# Fitting a helical minibinder to FliT

The starting design is a 78-residue minibinder that lays two helices against its target, the protein FliT from Chitinimonas taiwanensis.

Target sequence: MAYRDLLLSTQELQTLARQEEWDALLEALPRQQAAQQAIEAAAPNLQQMPAEQREVLVDLLQQVEAANKETMTRIAAWRAEVATILDEIDSTRANAQRLHRAYGA

Starting binder: MSALKIVERIEKVFKKFAKNNLKNQKIILAIIIANADDEDDIKKIKEYFDTIQEEKKKFLKEVDEKFDKLKEKLKKIE

Computed backbone of the complex, before any changes:
């Protein structure tokens, strides 16, 4: 129930990251947060849960972890791409300034 | 400046998602401990997760420093 909501919200974030819909991803983060809070509020007794049900939760949470890892990787790639573009702009400005000094003087 | 706003947007997305991801790790730890059969395994699992949590905190701090450097660079352009 709450664990399924965590998976669904996490998969939504993964889908949005794949689509590079970053504003939509930001708006979707509270749904993942709410699912996490629901799990904490329910405070399920995991040790009294049948072992078969705990194994289902382990599989579900492994899917959550894999999806979060991909989403984080894509966010980091987005930052790196922007940083590369900004470095190229700086290099272009520096080269133009060198050219101006060489020929303008 | 639109470039500064883009970097601030990336930073906002990254920090909020990273906070949720750290909380997610605590949920995963609880279920792994519940599946463990003996106390020696539980102790090793907790030590492993503490190590992973510290590595993730270091990574997030390094990324935060990279965002600060980009923002400072953009402010100098203005």
């Amino acid at each position: 129930m709450a664990y399924r909501d965590l998976l669904l919200s996490t998969q939504e974030l993964q889908t949005l990251a794949r689509q590079e819909e970053w504003d939509a991803l930001l708006e979707a983060l509270p749904r993942q947060q709410a699912a996490q809070q629901a799990i904490e509020a329910a405070a399920p007794n995991l040790q009294q849960m049948p072992a078969e049900q705990r194994e289902v939760l382990v599989d579900l949470l492994q899917q959550v972890e894999a999806a979060n890892k991909e989403t984080m990787t894509r966010i980091a790639a987005w930052r790196a791409e922007v940083a590369t573009i900004l470095d190229e702009i700086d290099s272009t400005r520096a080269n133009a300034q060198r050219l101006h000094r060489a020929y303008g003087a | 400046m639109s470039a500064l706003k883009i970097v601030e947007r990336i930073e906002k997305v990254f920090k909020k998602f990273a906070k949720n991801n750290l909380k997610n790790q605590k949920i995963i730890l609880a279920i792994i401990i519940a599946n463990a059969d003996d106390e020696d395994d539980i102790k090793k699992i907790k030590e492993y997760f503490d190590t992973i949590q510290e590595e993730k905190k270091k990574f997030l701090k390094e990324v935060d420093e990279k965002f600060d450097k980009l923002k400072e660079k953009l402010k100098k352009i203005e």

Helix 1 supplies most of the interface, running from the target's W78, past M72 and a polar patch around Q32 and N68, to a hydrophobic cluster around L46 and L61. Helix 2 follows the target from R79 to D87.

Every structure and binding effect here, however plausible, is computed rather than measured. Each mutant is compared with its parent, the best design so far.

## Along the two helices

The binder's I10 rests against the target's W78, R79 and V82, while its F59, on helix 2, has no lasting partner. Do I10M and F59W make it bind better? Yes, predicted binding goes up, and this mutant becomes the parent. M10 keeps the same neighbours, and W59 reaches the target's M72. The larger ring may bury more hydrophobic surface, though neither substitution is tested alone.

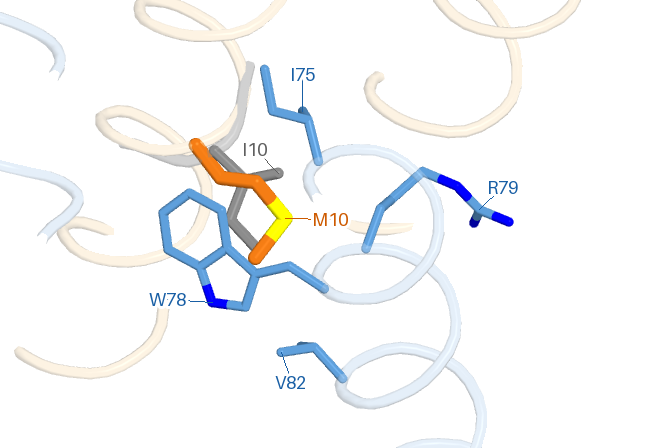
I10M beside the target's I75, W78, R79 and V82, with the old side chain gray, the new one orange and target residues blue. Each close-up shows one of several predicted models, with close polar atoms joined by dashes; the description keeps to bonds found in a majority of the models.

On helix 1, N20 hydrogen-bonds to the target's Q32, Q36 and L29 backbone, and A34 touches its L46. What is the impact of N20Q with A34V? Most likely negative, by prediction, so the parent stays. Q20 still bonds to Q36 but gives up the other hydrogen bonds, while V34 adds the target's Q47 and R54. A salt bridge from binder K23 to target E40 also disappears. The polar losses may outweigh the added packing.

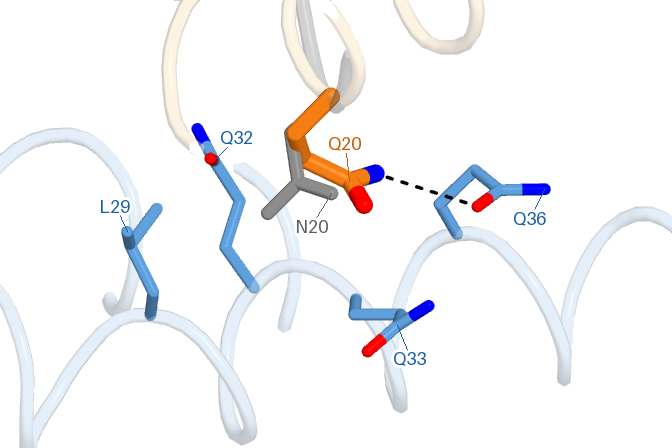
N20Q with the target's L29, Q32, Q33 and Q36.

K73, on helix 2, forms salt bridges with the target's D87 and D90. What does K73M mean for binding? It is predicted to be unaltered, and the substitution is left behind. Methionine lies against the target's L86 and D87, perhaps making up in packing what it loses in charge pairing.

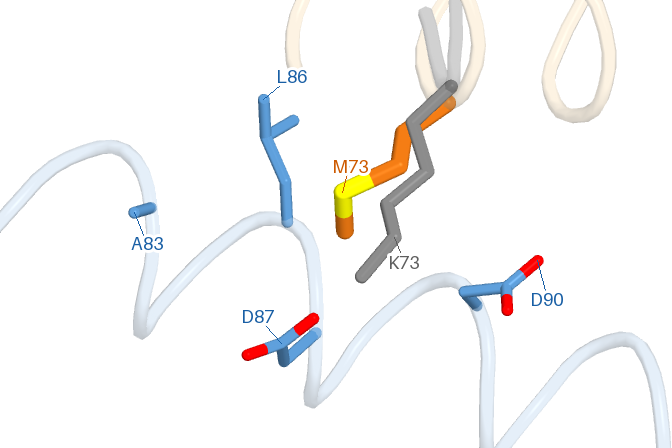
K73M with the target's A83, L86, D87 and D90.

## The hydrophobic cluster and the polar patch

The binder's I31 nestles among the target's L46, R54, L57, V58 and L61. Does I31W improve binding? No, the mutant is predicted to bind worse. Tryptophan keeps most of those neighbours, but binder I27 loses target L61, and binder Q25 loses its hydrogen bond to target E65. The bulky ring probably disturbs a site that isoleucine already fills.

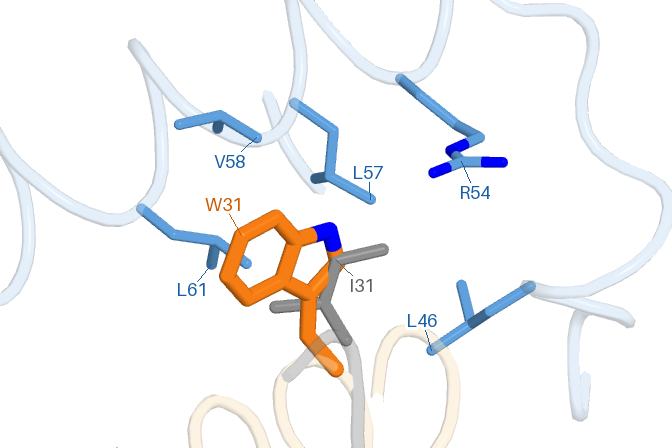
I31W among the target's L46, R54, L57, V58 and L61.

Binder I28 leans on the target's L61 and E65, and binder N20 still has its hydrogen bonds in the polar patch. How does N20Q with I28L affect binding? The predicted effect is positive, and both substitutions pass into the parent. L28 meets the target's V58, L61 and Q62, while Q20 lies along its Q32 and Q33 and bonds to Q36. Since N20Q also appears in a losing pair, leucine's fit in the cluster may be the difference, but it is not isolated.

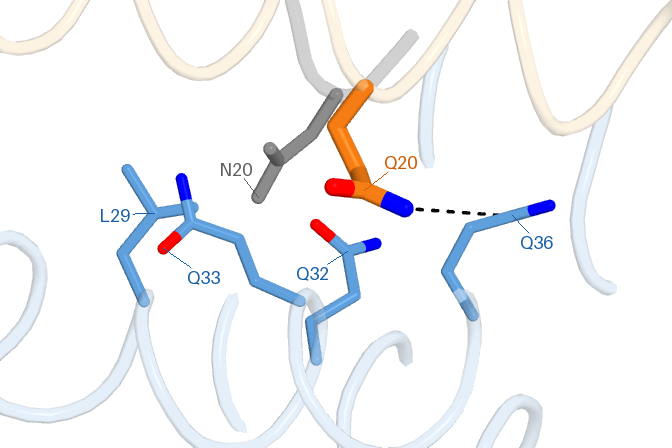
N20Q beside the target's L29, Q32, Q33 and Q36.

In the middle of helix 1, F17 contacts the target's L13, L29, N68, T71 and M72. What is the consequence of F17Q? Predicted binding is greatly enhanced, making this the new parent. Q17 retains M72 and hydrogen-bonds to the target's Q32 and N68. Nearby, binder N21 also bonds to N68, and binder V13 gains the target's L29 and I75. An amide probably satisfies polar groups that a phenyl ring can only cover, and its smaller size may let the neighbours settle in.

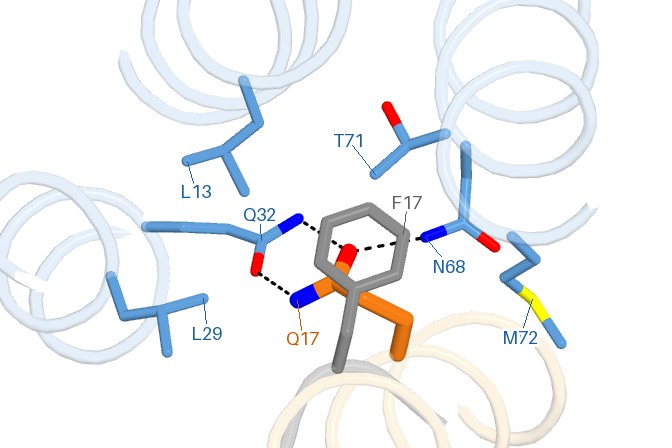
F17Q among the target's L13, L29, Q32, N68, T71 and M72.

## The charged flanks

On helix 2, K66 lies against the target's like-charged R79, and K73 touches its L86 and pairs with D87. Do K66E and K73R strengthen binding? No, predicted binding stays about the same, and the parent is kept. E66 forms a salt bridge with R79, and R73 adds one with target D90. Competition from water may leave these bridges worth little.

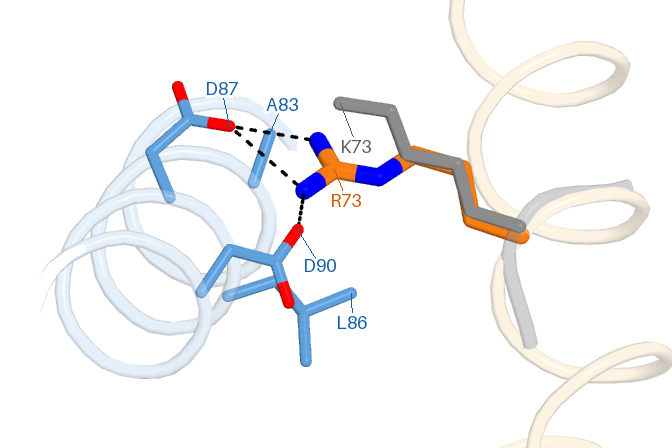
K73R with the target's A83, L86, D87 and D90.

The binder's K16 only grazes the target's Q33. How much impact does K16E have? Most likely a negligible one, the prediction says. Glutamate stays just as peripheral, which probably explains why reversing the charge matters so little.

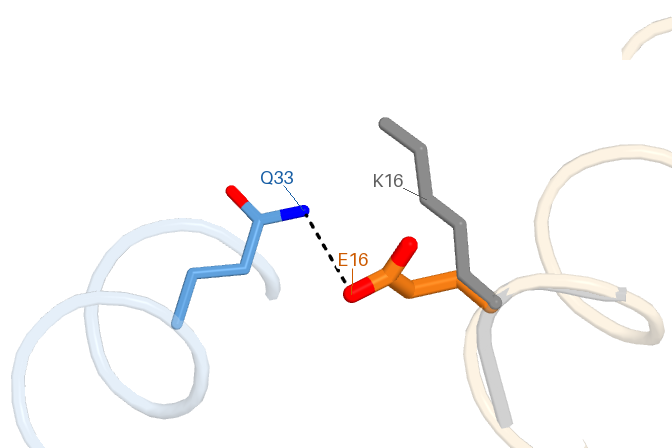
K16E near the target's Q33.

Binder E11 has no consistent contact with the target, and K16 is again at the fringe of target Q33. What follows from combining E11Q with K16E? Computed binding is unaltered. Neither new side chain gains a partner, and although binder Q20 switches its hydrogen bond from target Q36 to Q32, the nearby rearrangements seem to balance out.

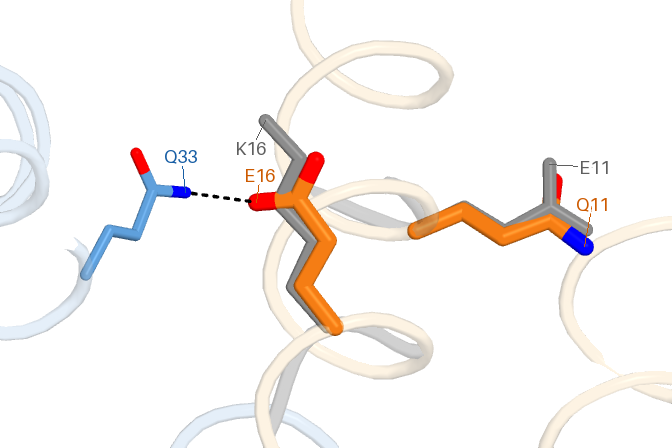
E11Q and K16E, with the target's Q33.

## Toward the ends of helix 1 and across to helix 2

Binder A34 brushes the target's Q47 and R54, while binder K66 sits against its R79. Does A34V with K66E give tighter binding? No, it is expected to stay about the same. Valine makes fuller contact with both neighbours and E66 bridges to R79, but these additions may be too exposed to count.

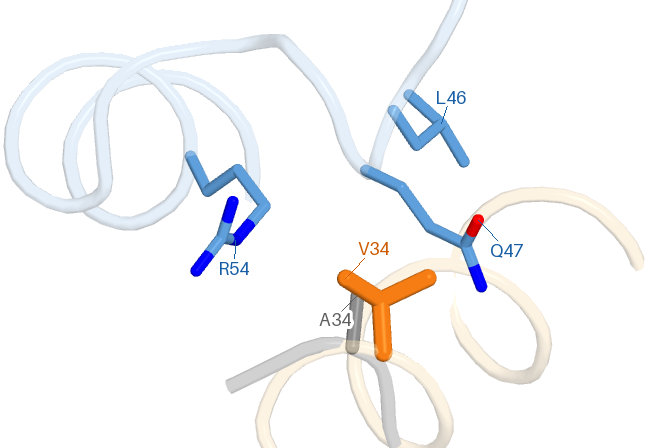
A34V with the target's L46, Q47 and R54.

Binder V13 fits against the target's L26, L29 and I75, and binder Q20 touches its Q32 and bonds to Q36. How do V13Y and Q20T change binding? For the worse, according to the prediction. Y13 extends to the target's L13, L25 and T71, and T20 bonds to its Q33, but binder N21 loses its hydrogen bond to target N68. Tyrosine may crowd the centre, or threonine may be a poor stand-in for glutamine.

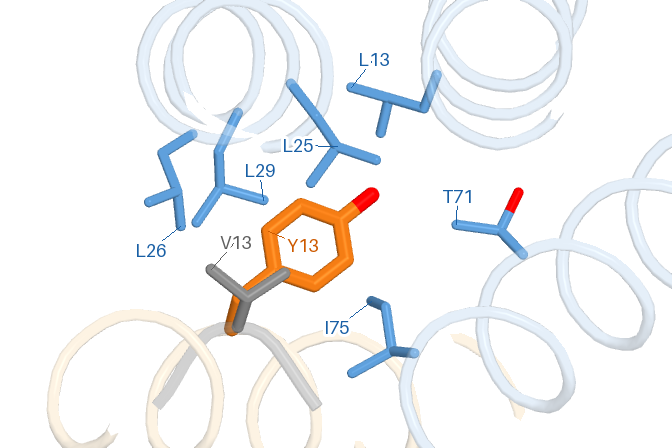
V13Y among the target's L13, L25, L26, L29, T71 and I75.

The parent still places K66 next to the target's R79. What does K66E do on its own? It leaves modelled binding essentially unchanged. The salt bridge forms again, suggesting that opposite charges here bring little net benefit.

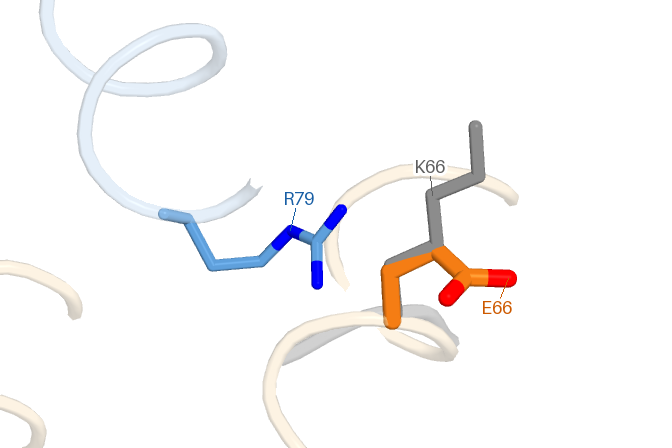
K66E beside the target's R79.

On helix 2, V63 sits against the target's small A76, a turn away from where K66 meets its R79. Do V63Y and K66Q help? No, predicted binding is far worse. Q66 keeps R79, but Y63 only skims A76 and R79, and binder K73 loses target L86. Because position 66 tolerates glutamate, the likelier culprit is a tyrosine too large for valine's space, though the pair cannot prove it.

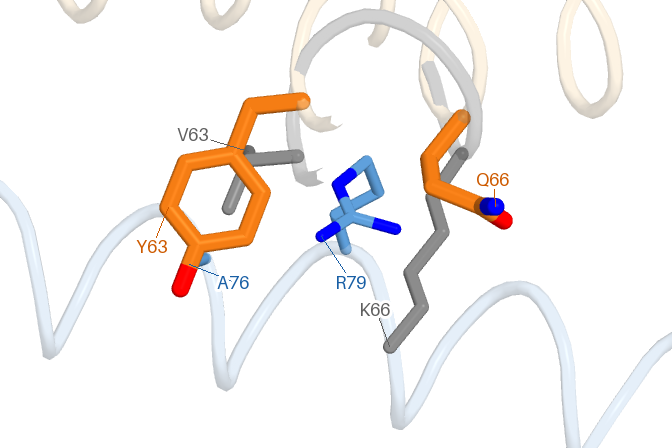
V63Y and K66Q with the target's A76 and R79.

## The middle of helix 1 and the tail of helix 2

The binder's Q20 bonds to target Q36, while its N24 bonds to the backbone of target L61 and touches V64. What is the impact of Q20L with N24L? Probably negligible, going by the prediction. L20 lies against the target's Q32 and Q36, and L24 against its V64 and E65. Binder Q17 still touches target N68 but no longer bonds to it. Nonpolar contact may offset the lost hydrogen bonds.

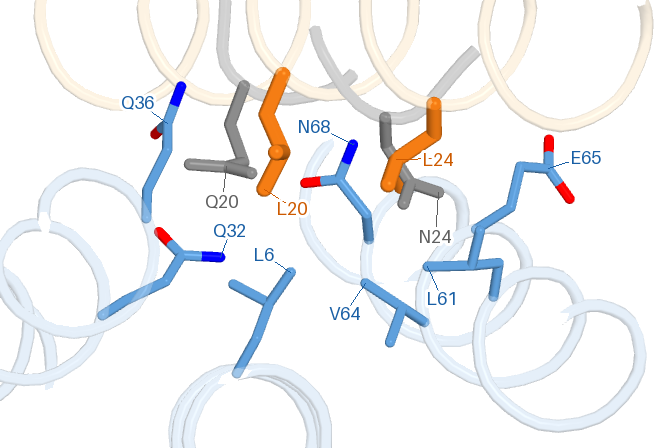
Q20L and N24L with the target's Q32, Q36, L61, V64 and E65.

The binder's K73 and L74 both touch target L86, and K73 also pairs with target D87. What comes of K73R with L74F? Predicted binding holds level. R73 adds a bridge to the target's D90 and F74 reaches its V82, so this end seems to accommodate larger side chains without rewarding them.

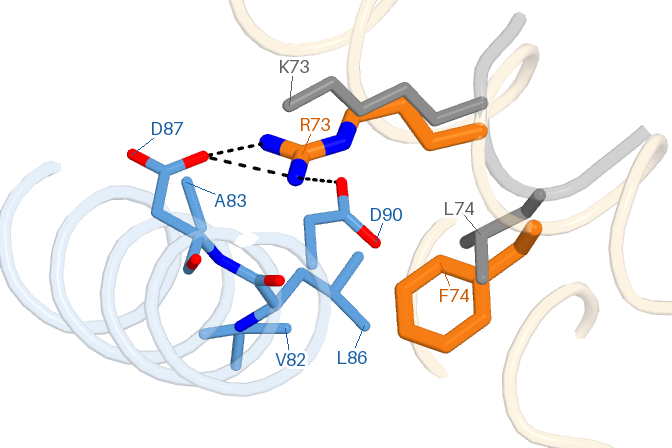
K73R and L74F with the target's V82, L86, D87 and D90.

Binder F14 rests on the target's M72 and I75, and binder L70 on its V82 and A83. Do F14Y and L70F make a stronger binder? No, computed binding falls sharply. Y14 adds the target's A76 and R79, while F70 loses V82. The binder's I6 and V7 also leave target W78, and its M10 shifts from target W22 toward R79 and V82. Either substitution, or both, may be unseating the start of helix 1.

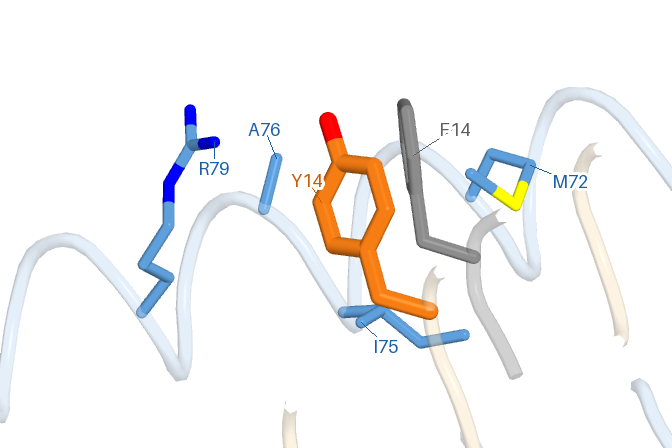
F14Y with the target's M72, I75, A76 and R79.

## In and around the hydrophobic cluster

In the parent, L28 touches the target's V58, and Q20 lies along its Q32 and bonds to Q36. How does Q20L with L28F affect binding? Hardly at all, in the prediction. L20 keeps both neighbours without the hydrogen bond, and F28 spreads over the target's V58, L61 and Q62. Position 28 apparently has room for a ring.

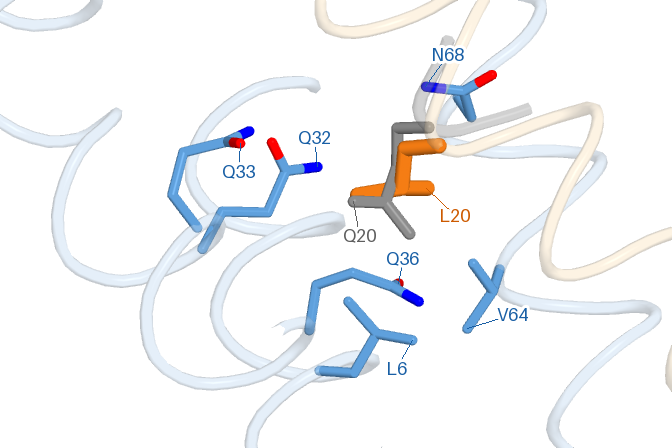
Q20L with the target's Q32, Q33, Q36 and neighbouring residues.

Binder I32 makes only glancing contact with target V58, whereas binder K73 engages target L86 and D87. What is the result of I32L with K73N? Binding is predicted to be unaltered. L32 has no stable partner, and N73 loses the salt bridge and scarcely reaches L86, another sign that this lysine is dispensable.

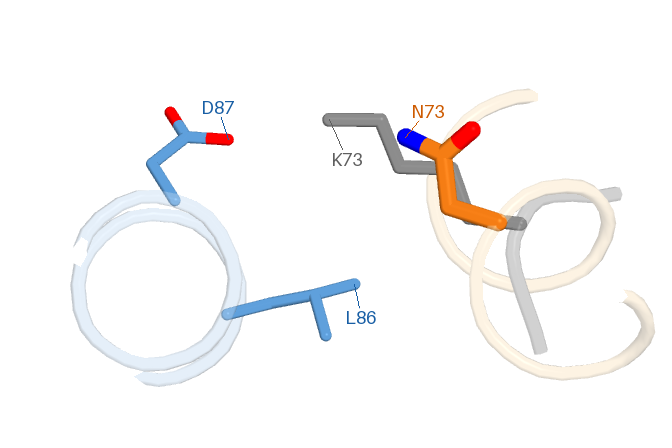
K73N with the target's L86 and D87.

The binder's A30 is just within reach of the target's L46. Does A30E increase binding? No, modelled binding stays about the same. The longer side chain lies against L46, presumably with its charge left in water.

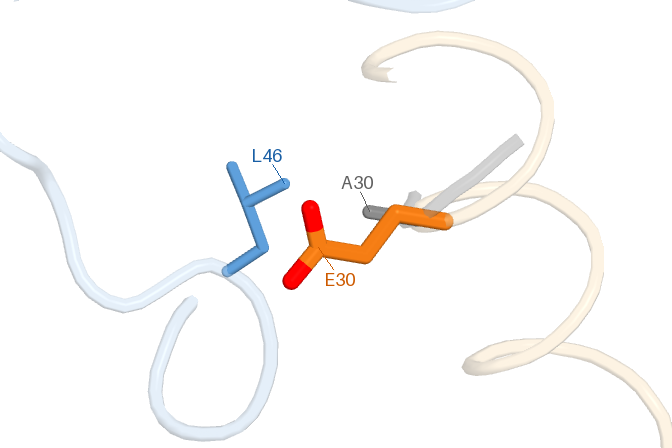
A30E beside the target's L46.

## The whole interface

The best design is the parent established by F17Q. It carries I10M, F17Q, N20Q, I28L and F59W, and is predicted to bind far better than the starting design.

Final binder: MSALKIVERMEKVFKKQAKQNLKNQKILLAIIIANADDEDDIKKIKEYFDTIQEEKKKWLKEVDEKFDKLKEKLKKIE

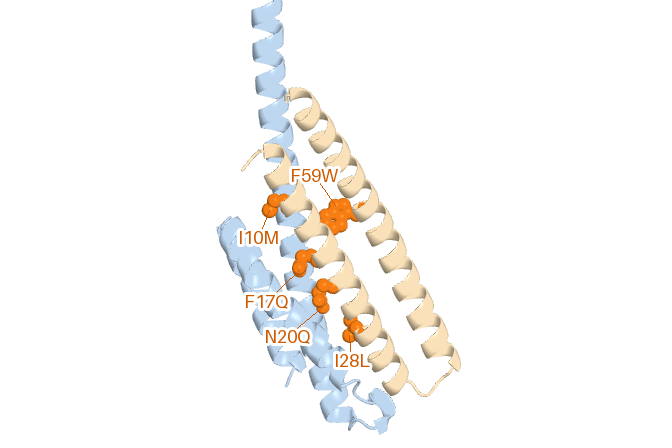
The final complex, with the target pale blue, the binder pale orange and side chains that differ from the start as orange spheres.

The predictions favor a polar centre with well-fitted hydrophobic residues on either side. The clearest preference is for glutamine over phenylalanine at binder position 17, facing the target's Q32 and N68. The binder's Q20, N21, N24 and Q25 extend that hydrogen-bonding surface, although leucine is tolerated at 20 and 24.

On one side, the binder's I6, V7, M10, V13 and F14 cover the target's W78, I75, L26 and M72, with W59 joining from helix 2. On the other, its I27, L28 and I31 meet the cluster around the target's V58 and L61. M10 with W59, and Q20 with L28, earn their places as pairs. Along helix 2, the favored design keeps compact V63 and L70 opposite the target's A76 and A83.

The main thing to avoid is extra bulk where the fit is already close. Tryptophan at binder position 31 lowers predicted binding, as do the mutants containing Y13, Y63, or Y14 with F70, though blame within those pairs is uncertain. Added salt bridges at 66 and 73 and charge changes at 11, 16 and 30 make little predicted difference. This target appears to reward matching its polar patch and its shape more than collecting contacts around the edge.